The surface that this minibinder covered on the minor tail protein was mostly one helix near the start of the chain, with a hydrophobic face bordered by charged residues and neighbouring loops.

Target sequence: MASTNADRIAIAEFMAGRGNKITPHNGDPGTTGASRIGTLEGNTTWGAGSVAGTVATVVGSAVPFSIPANTTVSHYGMWNGSTFLRGYPMDNPITVGAAATSVDITPTVKYNAA

Starting binder, 93 residues: SLELARALLLQILRVLRKARVKGKVKITDDKDAVVVRVDYNEDNPNHWSRFSYDKRERVFRFRYAGGRPYTHTIAGFKRFTRRVADVAGVEAD

Co-folded model of the target and the binder:
Amino acid sequence: MASTNADRIAIAEFMAGRGNKITPHNGDPGTTGASRIGTLEGNTTWGAGSVAGTVATVVGSAVPFSIPANTTVSHYGMWNGSTFLRGYPMDNPITVGAAATSVDITPTVKYNAA
Amino acid sequence: SLELARALLLQILRVLRKARVKGKVKITDDKDAVVVRVDYNEDNPNHWSRFSYDKRERVFRFRYAGGRPYTHTIAGFKRFTRRVADVAGVEAD
Repeated sequence: MASTNADRIAIAEFMAGRGNKITPHNGDPGTTGASRIGTLEGNTTWGAGSVAGTVATVVGSAVPFSIPANTTVSHYGMWNGSTFLRGYPMDNPITVGAAATSVDITPTVKYNAA
Repeated sequence: SLELARALLLQILRVLRKARVKGKVKITDDKDAVVVRVDYNEDNPNHWSRFSYDKRERVFRFRYAGGRPYTHTIAGFKRFTRRVADVAGVEAD
């Protein structure tokens, strides 16, 4: 049974609504939020969902982080307070050079159902 | 019926609890609607979901703070609840 776009968007928006705390990671967060870069965290503000094809996407506001020198941001985590929800790979992992650098993470939540 | 509508709203709340979704839950039931509101982050008042049954229109609605309201029939809300359970990795029942 095919989903409507409104239904796809509603589910994506529910998923985003579970949490808004974002953390940068230098590895796969797994199921526990592993590989955090220090104690860095920030909150996003989720926008309204949209659909392209069968994929609904909710985009959050960019969250800036001061990433230490010689550090790769490969993933980000999504949390509700202290409760880890899920991790995501960066679309474009970033390796910070010799000086600490501000890196923005623009989180997205995607839901695809046929 | 109103009894079924209340049961379906409690079902999605049970799904959230099974998924270990933390939050302050408020339930109101007045002449216009039954409303379940979940505030996920007490330090961020704009981080919530609202599930409701409109008694006049006899439809369910869902909204999170950053989005727009969505309307569901009874069958639609059962499907929505099942999909919420699926994405949370738990059983709906």

All structures here were computed predictions, and each outcome came from scoring the modelled interface rather than from measurement.

The target's A10, I11, F14 and M15 formed the hydrophobic face, with D7, E13 and R18 at its margins. The binder met them with its second helix and three strands, while its loops reached the target's G19, A48 and N80. Each round mutated the running best, initially the starting design.

Round 1 tried F80Y, and the predicted call was worse. In the binder's second helix, F80 had rested against the target's A10 and I11. The variant could not be placed reliably, but the added hydroxyl was probably costly to bury against these nonpolar residues.

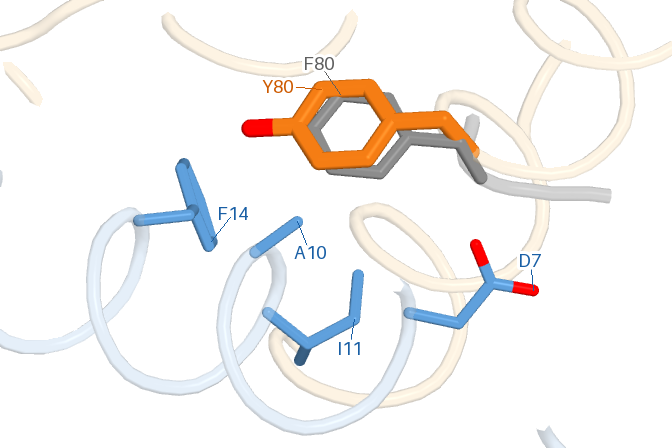
F80Y, with the old side chain in gray, the new one in orange and target residues D7, A10, I11 and F14 in blue. These views use one predicted model apiece and draw its polar contacts as dashes; the text counts only contacts that most of the models share.

With V87Y in round 2, predicted binding appeared diminished. V87, further along that helix, had nestled among the target's I11, F14, M15 and Y111. No dependable complex emerged, so crowding by the larger ring was only an inference.

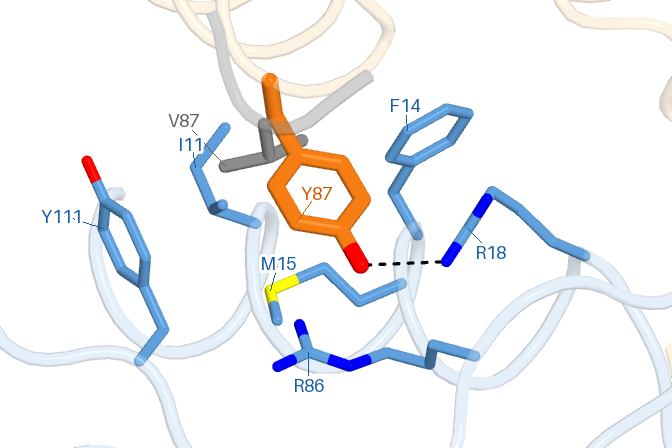
V87Y beside target residues I11, F14, M15 and Y111.

V87W, in round 3, likely disfavored complex formation. The binder's placement was again uncertain. Together, the two aromatic replacements suggested that this hydrophobic site suited a compact side chain.

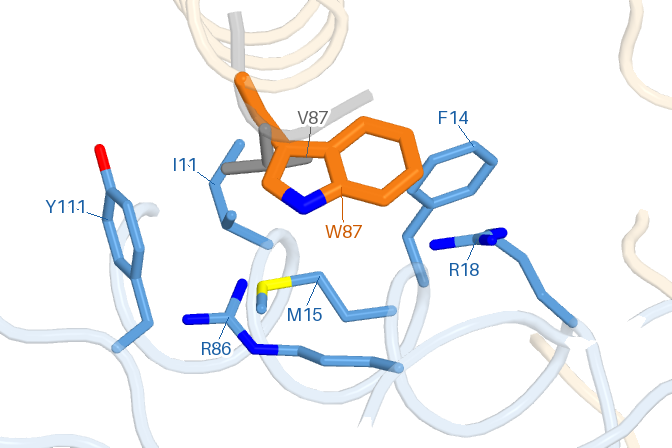
V87W beside target residues I11, F14, M15 and Y111.

Round 4 logged F80V and A88K, and predicted affinity worsened sharply. The binder's F80 had covered target A10 and I11, while its A88, in the same helix, had grazed target R18. Valine may have left a gap and lysine may have repelled the arginine, but the model was unreliable and neither mutation was tested alone.

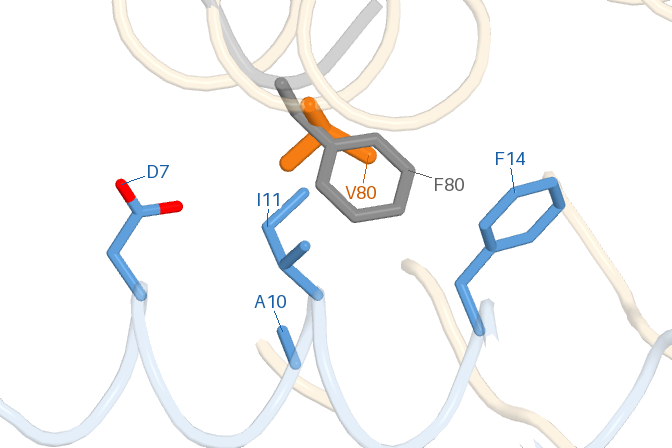
F80V laid onto the earlier design's pose, near target residues D7, A10, I11 and F14.

In round 5, the computed affinity of the F51R and R83N variant declined relative to the running best. F51, on the binder's third strand, had touched target F14. R83, on its second helix, had formed a salt bridge with target D7, hydrogen-bonded to S3 and leaned on I11. Losing either set of contacts could have mattered, and no trustworthy structure distinguished them.

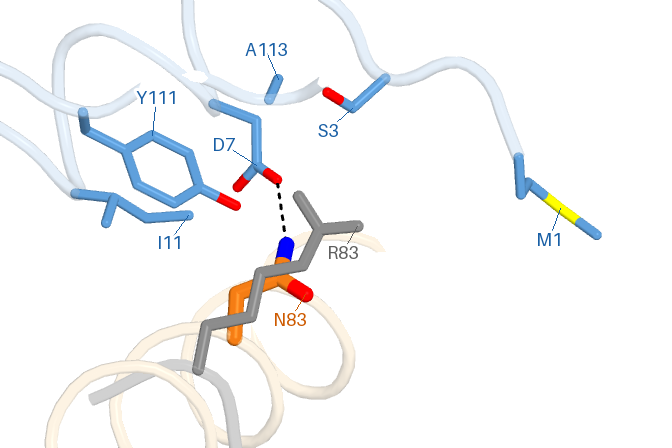
R83N near target residues S3, D7 and I11.

Round 6's Y64D variant looked, in prediction, like a far worse binder than the running best. From the fourth strand, Y64 had lain against the target's E13 and W46 and hydrogen-bonded to the backbone of G47. The new arrangement was unresolved, though aspartate plausibly brought a repulsive negative charge near that glutamate.

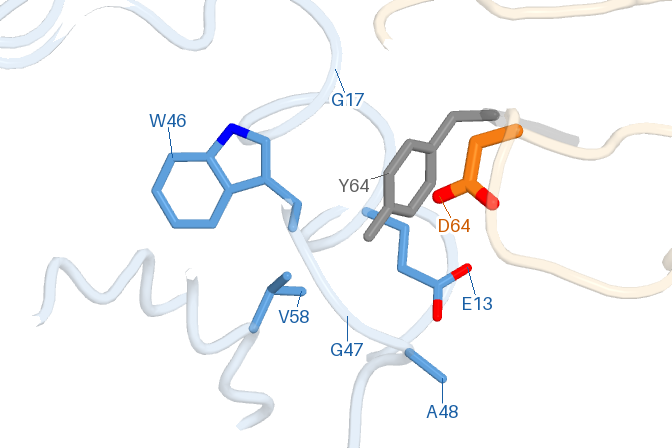
Y64D laid onto the earlier design's pose, near target residues E13, W46 and G47.

For Y70L in round 7, the predicted call was worse. Y70, on the fifth strand, had stretched across the target's A6, I9, A10 and E13. Leucine gave no convincing placement, perhaps because it lacked both a flat ring and a polar group.

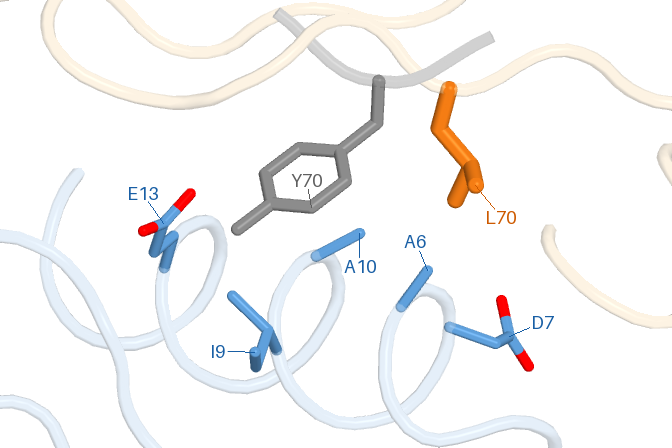
Y70L beside target residues A6, I9, A10 and E13.

In the presence of Y70H, in round 8, modelled binding appeared enhanced. Histidine gave up target A6, stayed against I9 and A10, and hydrogen-bonded to E13, which the binder's F62 now touched too. A smaller, polar ring seemed to suit this boundary between nonpolar and charged surface. Y70H was carried forward.

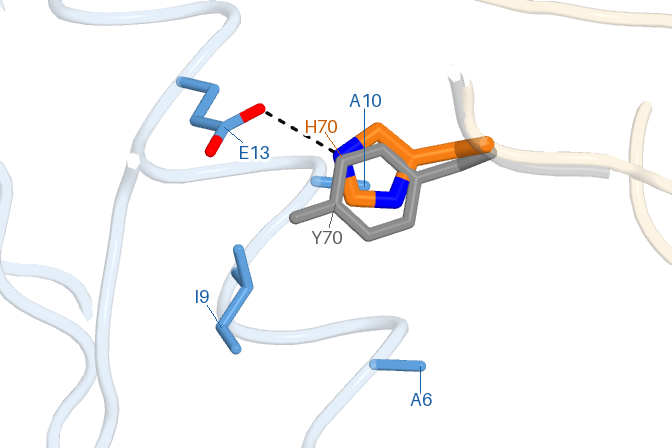
Y70H beside target residues A6, I9, A10 and E13.

In round 9, F51V likely disfavored complex formation. Phenylalanine had reached target F14, whereas the shorter valine made no lasting contact, and the binder's F62 slipped off target E13. New contacts from binder V21 to target R18 and from binder R68 to target E13 apparently did not compensate.

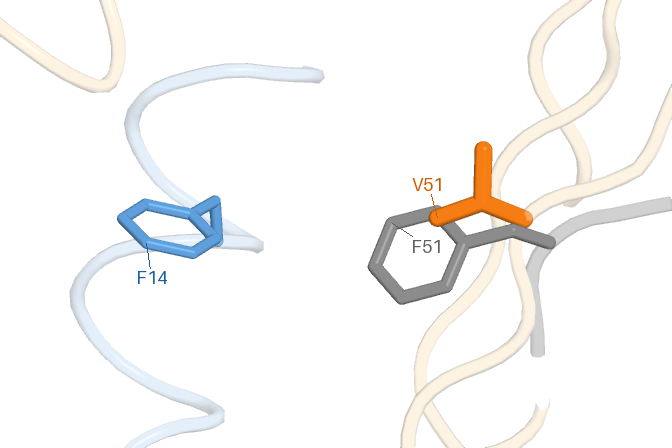
F51V near target residue F14.

Round 10 brought H70R, and expected affinity fell steeply. Arginine might seem a natural partner for target E13, but the variant found no reliable position. Its long, flexible chain probably could not reproduce histidine's fit against target I9 and A10.

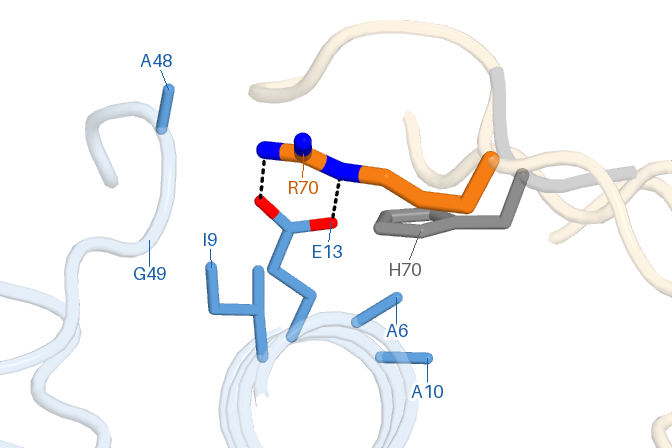
H70R near target residues A6, I9, A10 and E13.

Round 11 paired K22Q with R83W, and in silico affinity dropped far below that of the running best. The binder's loop residue K22 had made a backbone hydrogen bond with target N80, while R83 had engaged target S3, D7 and I11. Tryptophan could not supply the salt bridge, but with two mutations and an uncertain structure, the cause stayed open.

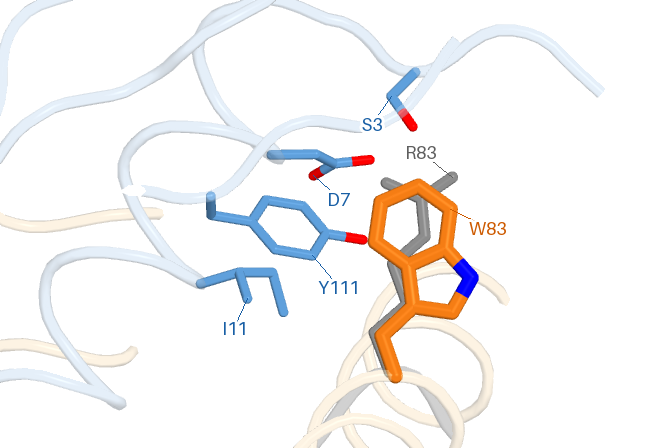
R83W near target residues S3, D7, I11 and Y111.

The V84E and A88G variant of round 12 looked like a much weaker predicted binder than the running best. In the second helix, V84 had pressed on target F14 and A88 had just brushed target R18. No credible complex was obtained. A buried charge, a helix loosened by glycine, or both could have been responsible.

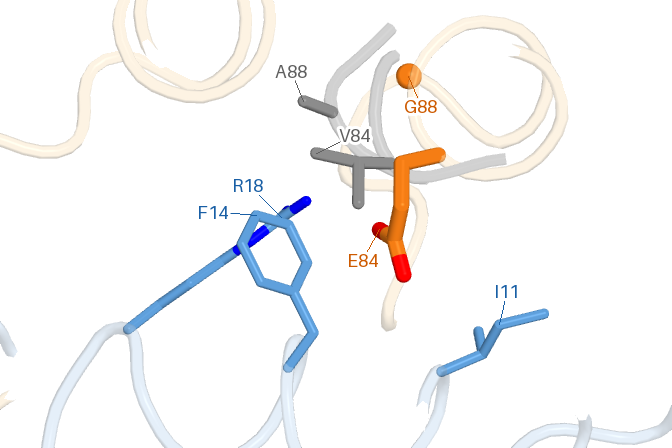
V84E and A88G beside target residues I11, F14 and R18.

Round 13 tried A88L, and the predicted call was better. Where alanine had scarcely reached target R18, leucine lay against both R18 and F14, presumably extending the hydrophobic contact. The binder's N44 gained a hydrogen bond to target N20, while its K22, H47 and V87 lost interactions with target N80, G17 and I11, respectively. A88L joined Y70H in the running best.

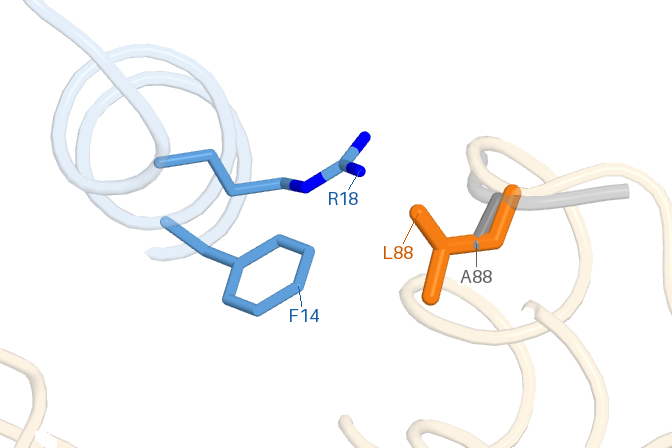
A88L beside target residues F14 and R18.

With Y64A in round 14, computed binding appeared enhanced. Alanine still touched target E13 but gave up G17, W46 and G47. Elsewhere, the binder's W48 formed a backbone-to-backbone hydrogen bond with target G17, its V21 met target R18, and its H47 traded a hydrogen bond to target G19 for one to N20. Binder F51 and F62 lost contact with target F14 and E13, respectively. A small, neutral residue may have let the binder resettle without the charge that aspartate had introduced. Y64A was kept.

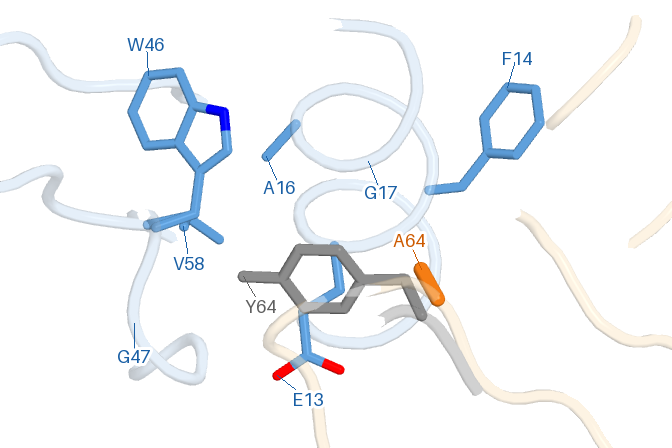
Y64A near target residues E13, G17, W46 and G47.

H70Q, in round 15, likely disfavored complex formation. Glutamine retained only target A10, losing I9 and the hydrogen bond to E13. Alongside tyrosine, leucine and arginine, this suggested that the site preferred histidine's combination of a compact ring and a well-placed polar atom.

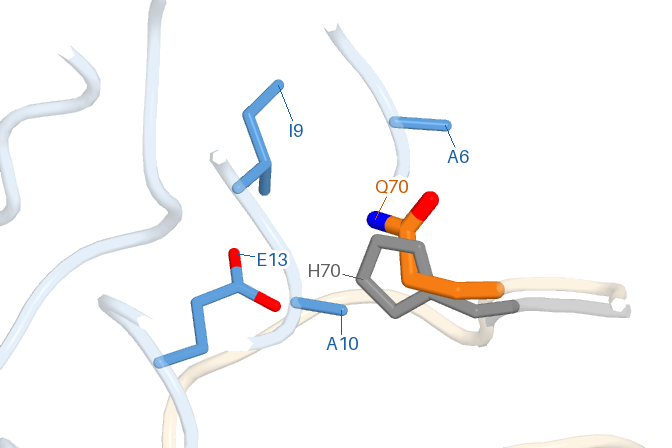
H70Q beside target residues A6, I9, A10 and E13.

Round 16 logged N44Y and H47V, and predicted affinity improved. In this binder loop, position 44 exchanged a hydrogen bond with target N20 for contact with target N43. V47 stayed against target R18 and N20 but lacked histidine's hydrogen bonds and its reach to G19 and N80. The binder's R68 also settled on target I9, and its L88 renewed contact with target R18. Close packing may have outweighed exposed hydrogen bonds, though neither mutation could be credited alone. Both were carried forward.

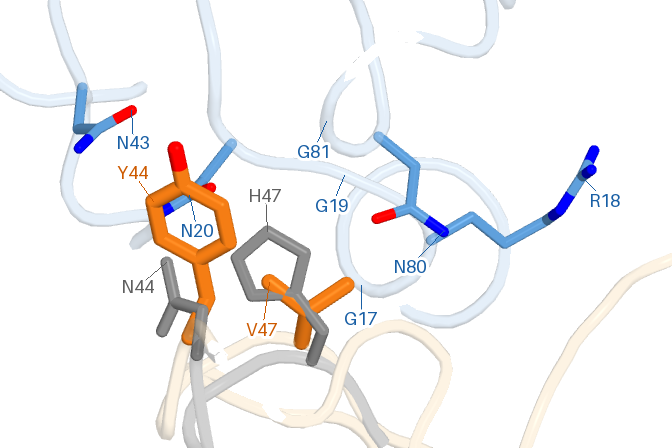
N44Y and H47V near target residues R18, G19, N20, N43 and N80.

In round 17, the F62Y variant's computed affinity was on par with the running best. On the fourth strand, tyrosine kept target F14 but lost A10, hinting that the aromatic contact mattered more. The running best retained F62.

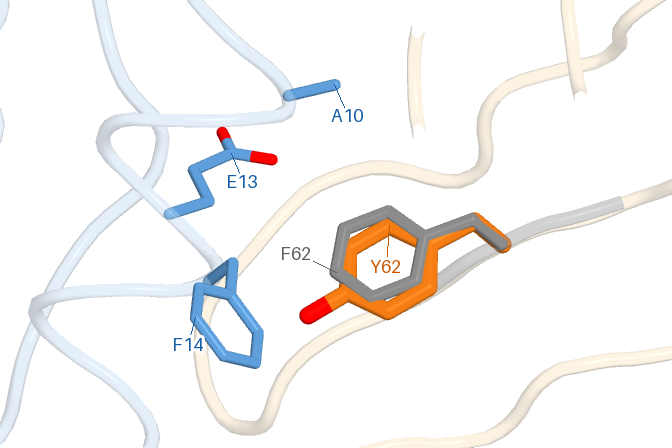
F62Y beside target residues A10, E13 and F14.

Round 18's V47L variant looked like neither a better nor a worse predicted binder than the running best. Leucine held target N20 and swapped R18 for G19, while the binder's R68 left target I9. The loop seemed to tolerate either aliphatic residue, and V47 stayed.

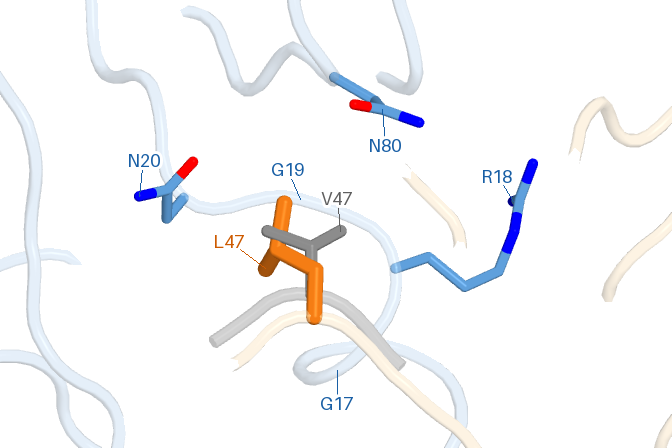
V47L near target residues R18, G19 and N20.

The best design overall was the round 16 variant, carrying N44Y, H47V, Y64A, Y70H and A88L. It ranked far above the start in predicted binding, and its interface was modelled with confidence.

Final sequence: SLELARALLLQILRVLRKARVKGKVKITDDKDAVVVRVDYNEDYPNVWSRFSYDKRERVFRFRAAGGRPHTHTIAGFKRFTRRVADVLGVEAD

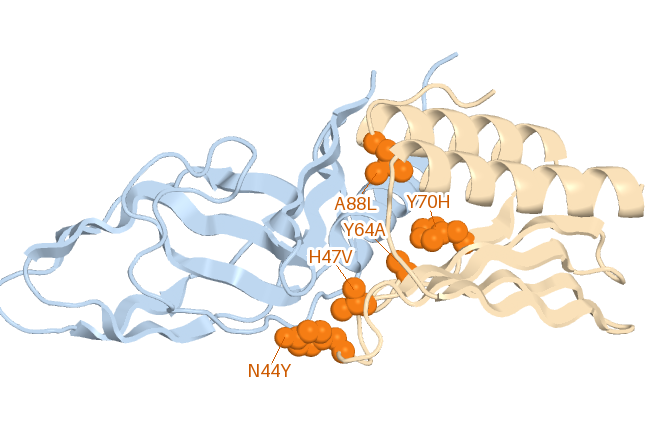
The whole final complex, with the target in pale blue, the binder in pale orange and side chains differing from the start as orange spheres.

The predictions favored a binder that covered the target's A10, I11, F14 and M15 with well-fitted hydrophobic side chains: phenylalanine at 80, valines at 84 and 87, leucine at 88 and an aromatic ring at 62, supported by the binder's L16. At the margins, they favored histidine at 70 and alanine at 64 facing target E13, and tyrosine at 44 paired with valine or leucine at 47 facing target N43 and N20. Backbone hydrogen bonds tied binder W48 and G66 to target G17 and A48. Arginine at 83, beside target S3 and I11, seemed worth keeping, although it was only replaced in double mutants.

On the binder, the predictions argued against large aromatics at 87, a hydroxyl at 80, an acid at 64, and leucine, arginine or glutamine at 70. Phenylalanine was preferred to valine at 51, even though its contact with the target later disappeared. Charges at 84 or 88, glycine at 88 and valine at 80 also looked unfavorable, on the weaker evidence of paired mutations.